The target was a phage tail protein from Sphingopyxis, or possibly one domain of it: MSDAPAPSATKQPVWKECKFEHGFVRGDKVITDIRLRKPKGGELRGLNLQDLMAADVNAIITVLPRISDPIMTVADAESLEADDIAEAGGVITGFFFNSAQRAMIEKLTSTN

The starting design was a 73-residue minibinder: SLAKLRRIRRIRQLAAELAVEYLRRRAAAAAEGEEEDDEEDGLGLSSAEQDAYFVRHLFNLAERMVAKILREQ

Structure prediction before any mutation:
């Protein structure tokens, strides 16, 4: 069964860019460009998934340190201004939609 | 500028059109007797709650896109 995917397959991480207007401080830099990974089950531990789907601020601050690259601390997440929290929330909630919903999202985001 | 206003209007119109299309597809699926459409990602939400969150997401996304356009020089 040469078409079986299992021998070498690992799930590809799903990364989405997240561009902050104001960002957070890391050392002597201000970081405005990060990427967020689709959370795995372990990274959702202790979180109410309904709160993430609703873009609840506490849920976003909690999950950001688990999925961001570069790594954010809770303090970094708490330092984000409101429009940056909203941007992160939008990216995070987007991970929870099915392929049909994501296709509609893509139609919207490709409009310019 | 006029070009920015036209882009903003188009984004808002498309978000509304997509929301209507989504809800129409959901209603058609329910009428065909398909299983209730629980999300496979384990969100634990009713079908109506999932629909409401998706529609809200479309409009929030549209407004974030609009905000970015308004900040362009």

The site was mostly helical, with a hydrophobic surface formed by target L49, M53, F96, F97, M104, I105 and L108, and acidic groups at target E21 and E87. The binder met it with two helices and the loop between them. Target residues are labelled as such below, and all others belong to the binder. All structures and effects were computed, and none was measured by experiment.

Predicted engagement of the target by the F54W mutant waned sharply relative to the starting design. F54, in helix 2, had packed against target F97, Q101, M104 and I105, whereas the mutant could not be placed reliably. The larger indole may not have fitted a space that suited a phenyl ring.

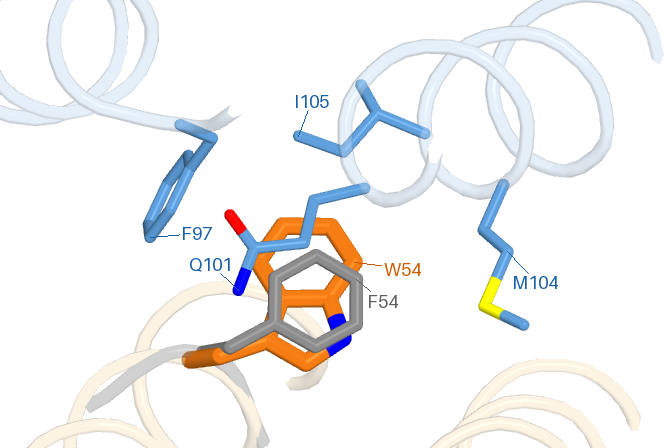
F54W overlaid on the earlier pose near target F97, Q101, M104 and I105, with the old side chain gray, the new one orange and target residues blue. In every panel, a dashed line is a polar contact in that particular model; only those that persist from model to model count as bonds in the text.

L43K was modeled next, and it appeared to impair binding severely. The loop residue L43 had rested on target L49 and F96, and with lysine no dependable complex emerged. A charged group was probably a poor partner for these nonpolar side chains.

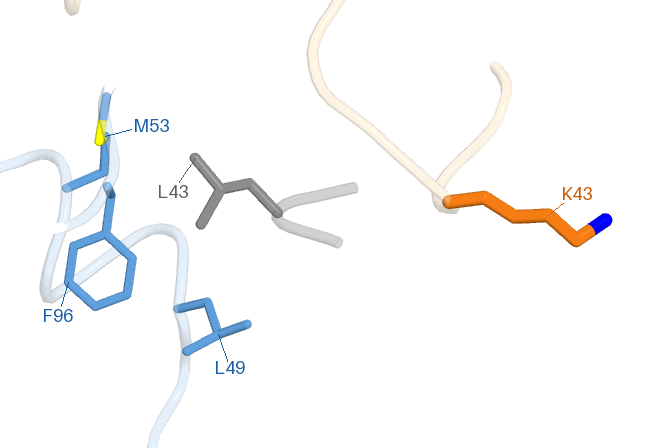
L43K overlaid on the earlier pose near target L49, M53 and F96.

With A15W, Y53L and L58Y together, affinity was expected to fall steeply. A15 in helix 1 had contacted target L108. In helix 2, Y53 had covered target M53 and A54, and L58 had grazed target I105 and L108. The mutant's position was uncertain. Crowding around target L108 was plausible, but no single mutation could be blamed.

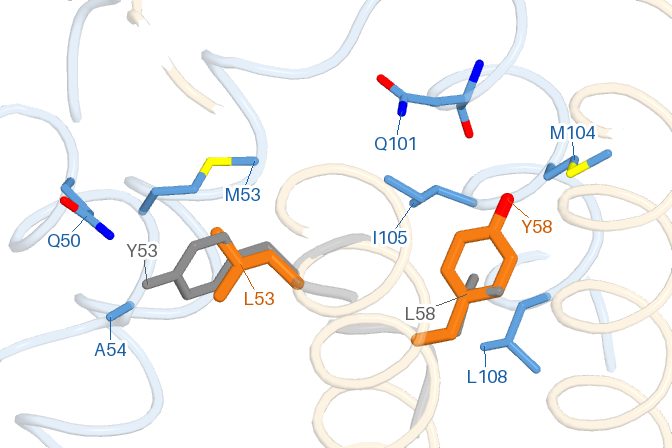
Y53L and L58Y overlaid on the earlier pose near target M53, A54, I105 and L108.

Predicted engagement by the L14F, L58I, R71K mutant declined. In helix 1, F14 touched target K107 and L108 where leucine had touched target L108 and T111, and R10 also left target T111. I58 settled against target I105 and L108, while K71 in helix 2 formed a salt bridge with target D83 in place of arginine's bridge to target E21. The new contacts apparently did not repay the losses.

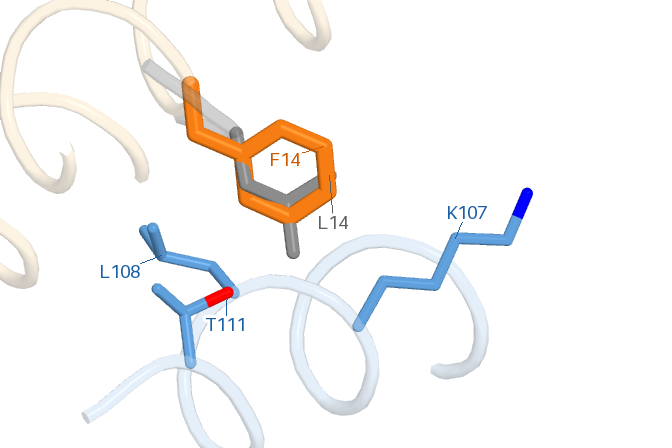
L14F with target K107, L108 and T111.

Modeling of I11W indicated weaker binding. I11 in helix 1 had only brushed target L108 and T111, while tryptophan reached target L108, T109 and N112. However, R10 lost target T111, L18 lost target M104 and M65 lost target L108. Despite some gains along helix 2, the bulky ring seemed to disturb the existing packing.

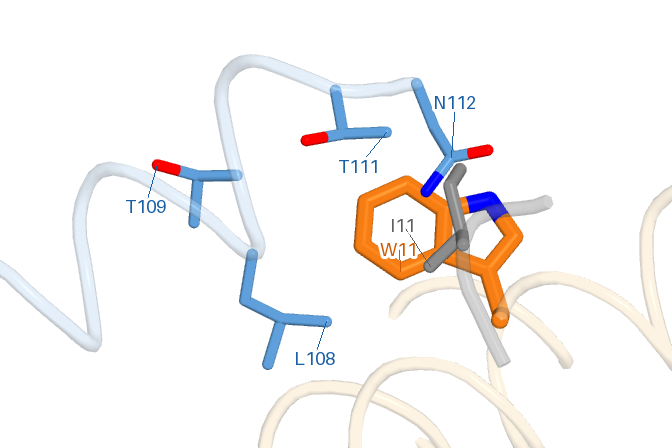
I11W with target L108, T109, T111 and N112.

Given G42F, L45S and M65L, predicted affinity decreased greatly. In the loop, G42 had skirted target L49 and L45 had lain against target Q50, while M65 in helix 2 had contacted target L108 and T109. No trustworthy arrangement was obtained, so the effects of remodeling the loop and replacing methionine could not be separated.

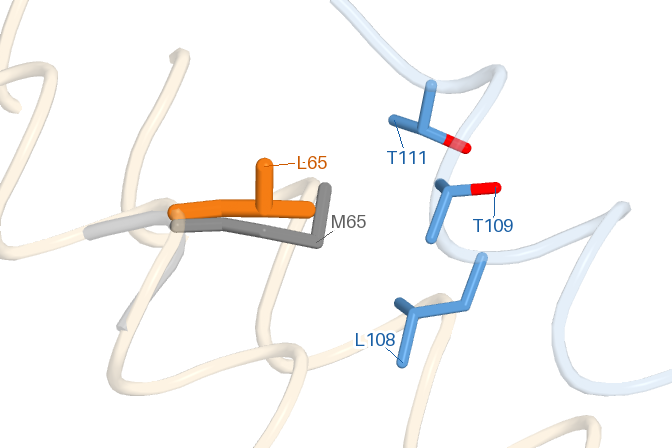
M65L overlaid on the earlier pose near target L108, T109 and T111.

Computed engagement by the Q50M mutant intensified. Binder Q50, in helix 2, had made no persistent contact, whereas methionine packed against target M53. A flexible nonpolar side chain probably suited this hydrophobic edge better than an amide did. Q50M was carried forward, and this mutant became the running best.

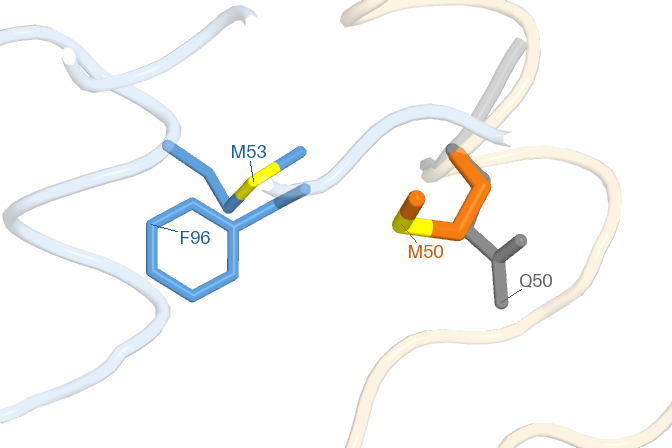
Q50M with target M53 and F96.

E21S, L45F and R56E were modeled on that background and appeared to weaken binding greatly. Binder E21 in helix 1 had leaned on target M104, L45 had met target Q50, and R56 in helix 2 had glanced off target A54. The mutant had no well-defined placement, and these contacts did not reveal which change mattered.

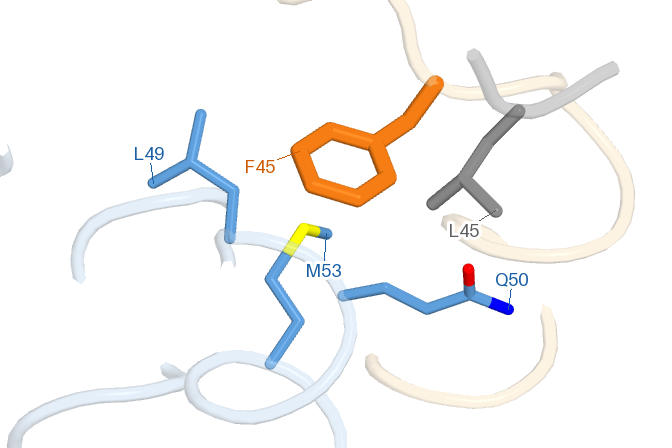
L45F with target L49, Q50 and M53.

With R7H, R10K and F54I, affinity was expected to drop far below that of the running best. In helix 1, R7 had lain at the fringe of target N112, and R10 had touched target T111 and hydrogen-bonded to the backbone of target N112. The complex could no longer be modeled with confidence. Losing the F54 ring was a plausible cause, although the arginine replacements may have contributed.

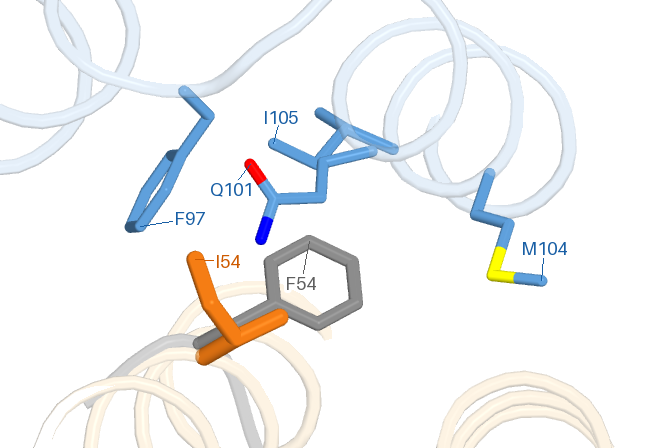
F54I overlaid on the earlier pose near target F97, Q101, M104 and I105.

Predicted engagement by the E21D, Y53R, M65F mutant fell markedly. The mutations shortened the side chain beside target M104, put a charge where tyrosine had covered target M53 and A54, and added a ring by target L108 and T109. No reliable binding mode resulted. Arginine may have suited its nonpolar partners poorly, but it was not tested alone.

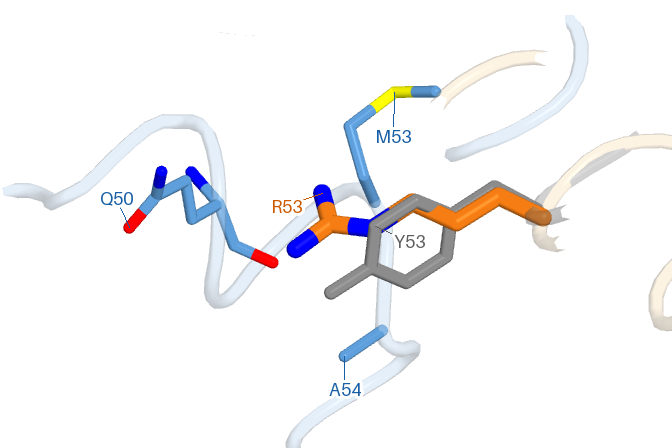
Y53R overlaid on the earlier pose near target Q50, M53 and A54.

In the model, H57V impaired binding substantially. H57 in helix 2 had packed against target G90, F97 and I105 and hydrogen-bonded to target T93. Valine kept only target F97, and L18, L45 and Y53 also lost contacts. The short, nonpolar replacement could make no side-chain hydrogen bond and probably filled this space less well.

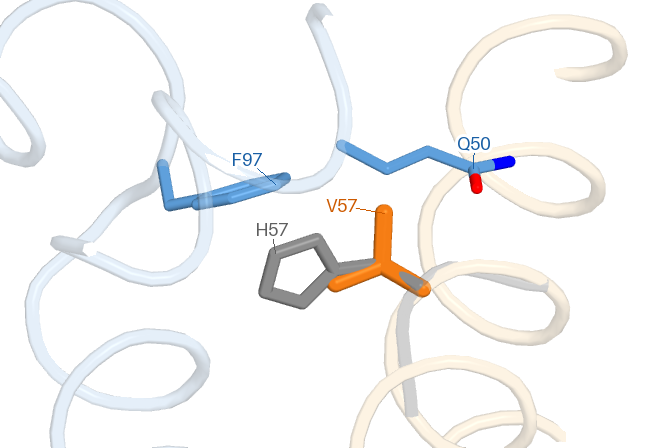
H57V near target Q50 and F97, with the old binder overlaid on the new pose.

For R10L, M50K and M65F together, the prediction was lower affinity. L10 gave up arginine's contacts with target T111 and N112, and K50 gave up methionine's contact with target M53. F65 retained target L108 and T109 and added target N112, but L61 left target T109 and R25 approached the like-charged target K107. Phenylalanine could thus be accommodated at position 65, though the combination was unfavorable.

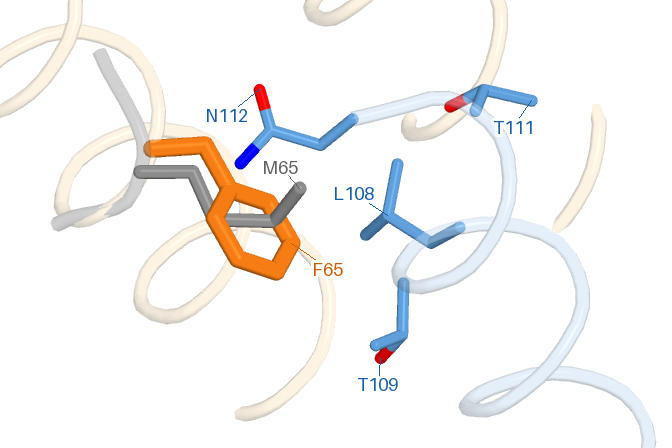
M65F with target L108, T109, T111 and N112.

Computed engagement by the Y22H mutant diminished greatly. Y22 in helix 1 had packed against target Q101 and M104 and hydrogen-bonded to target Q101. With the shorter histidine, the binder's placement was doubtful. Loss of tyrosine's reach may have mattered in this background.

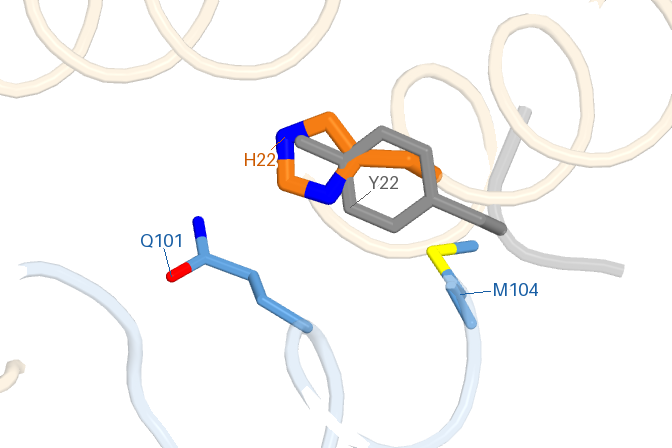
Y22H with target Q101 and M104.

When L58K was modeled, binding appeared much poorer. In the running best, L58 had rested on target I105, and the lysine mutant yielded no credible complex. Burying a charge beside this hydrophobic surface was probably costly.

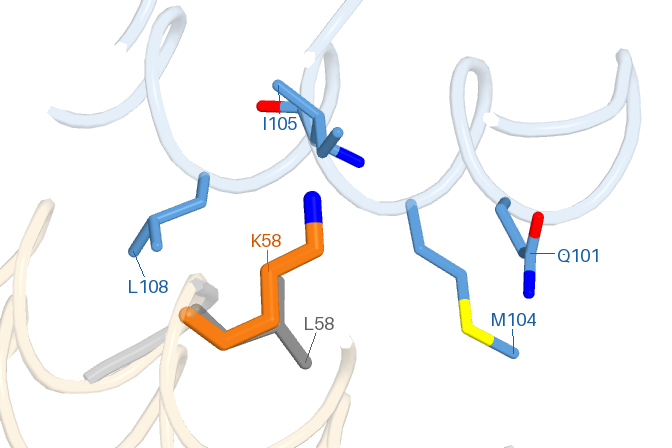
L58K overlaid on the earlier pose near target Q101, M104, I105 and L108.

With K68F, a large decrease in affinity was expected. K68 in helix 2 had formed a salt bridge with target E87, whereas phenylalanine found no lasting partner. Farther away, Y53 shifted from target A54 to target Q50, and L45 and H57 lost contacts. The charge pair may have helped to hold helix 2 in position.

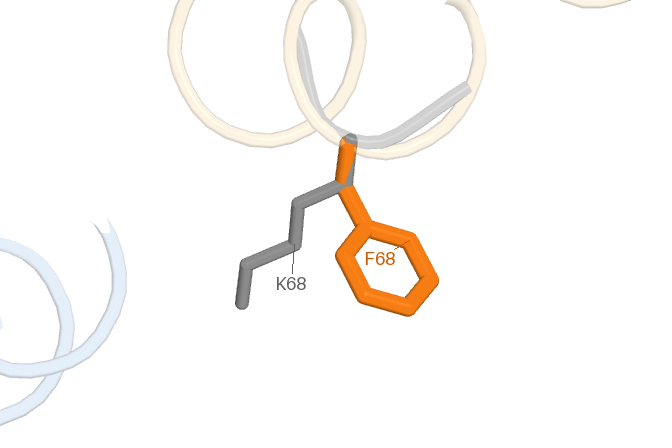
K68F, with the old binder overlaid on the new pose and no target residue close enough to draw.

Predicted engagement by the G42L mutant persisted essentially unchanged. Neither residue at this loop position contacted the target consistently, which probably explained the indifference, although R25 moved near target K107. The mutation was not retained.

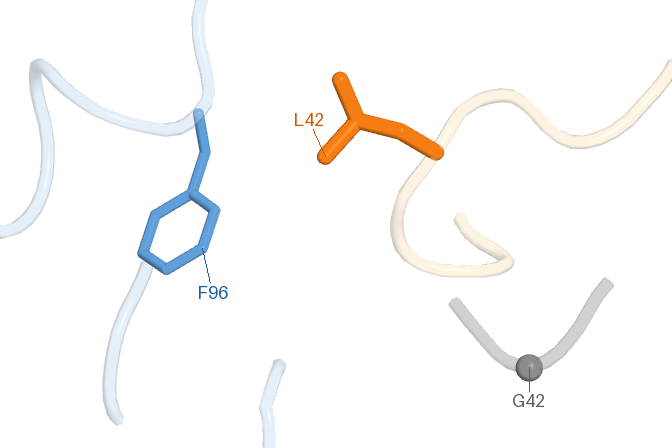
G42L near target F96, with the old binder overlaid on the new pose.

Y22H, E40G and Y53F were modeled together, and they appeared to enhance binding. H22 kept the packing on target Q101 and M104 without the hydrogen bond, and loop position 40 stayed clear of the target. F53 added target Q50 to its contacts with target M53 and A54. R56 gained target A54 and R64 packed on target E87, while L18 lost target K107 and L58 lost target I105. Because Y22H alone had been strongly unfavorable, its effect evidently depended on context. Better seating of helix 2 may have compensated, but the contacts did not fully explain the reversal, and neither E40G nor Y53F was isolated. All three mutations were kept.

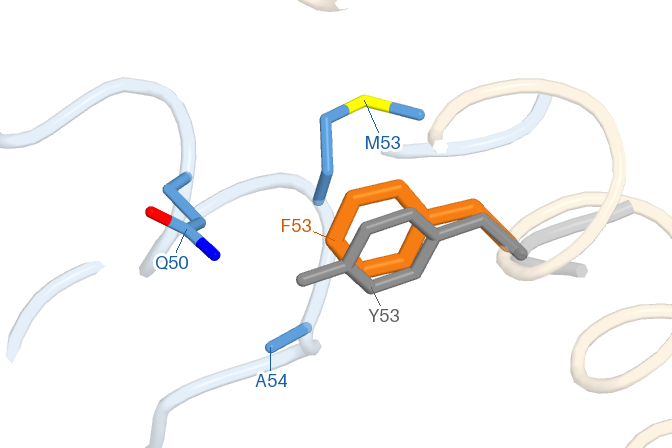
Y53F with target Q50, M53 and A54.

The best design overall carried Y22H, E40G, Q50M and Y53F. Its interface was modeled with confidence, and it was predicted to bind far better than the starting design: SLAKLRRIRRIRQLAAELAVEHLRRRAAAAAEGEEEDDEGDGLGLSSAEMDAFFVRHLFNLAERMVAKILREQ

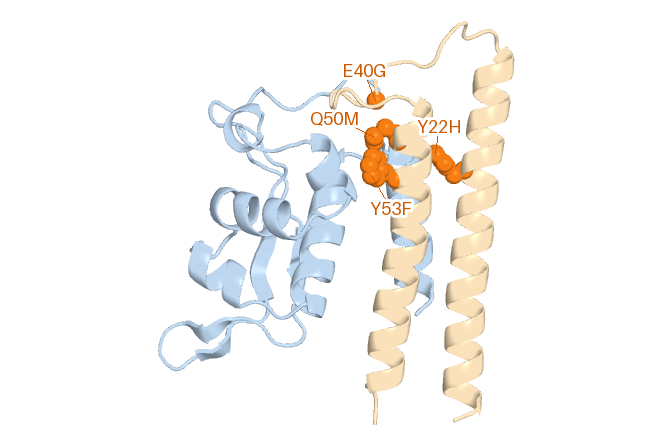
The final complex, with the target pale blue, the binder pale orange and side chains differing from the start as orange spheres.

Overall, the predictions favored a binder that covered the target's hydrophobic surface with closely fitting side chains. Helix 2 carried much of the interface, with phenylalanine at 54 against target F97, M104 and I105, histidine at 57 bonding to target T93, and methionine at 50 and an aromatic ring at 53 over target M53. L43 covered target L49 and F96, while L14, A15, L18, L61 and M65 surrounded target L108. Basic residues at 64, 68 and 71 complemented target E87 and E21.

The predictions argued against lysine at 43 or 58, tryptophan at 11 or 54, valine at 57 and removal of the charge at 68. Histidine at 22 was favored only in the company of E40G and Y53F.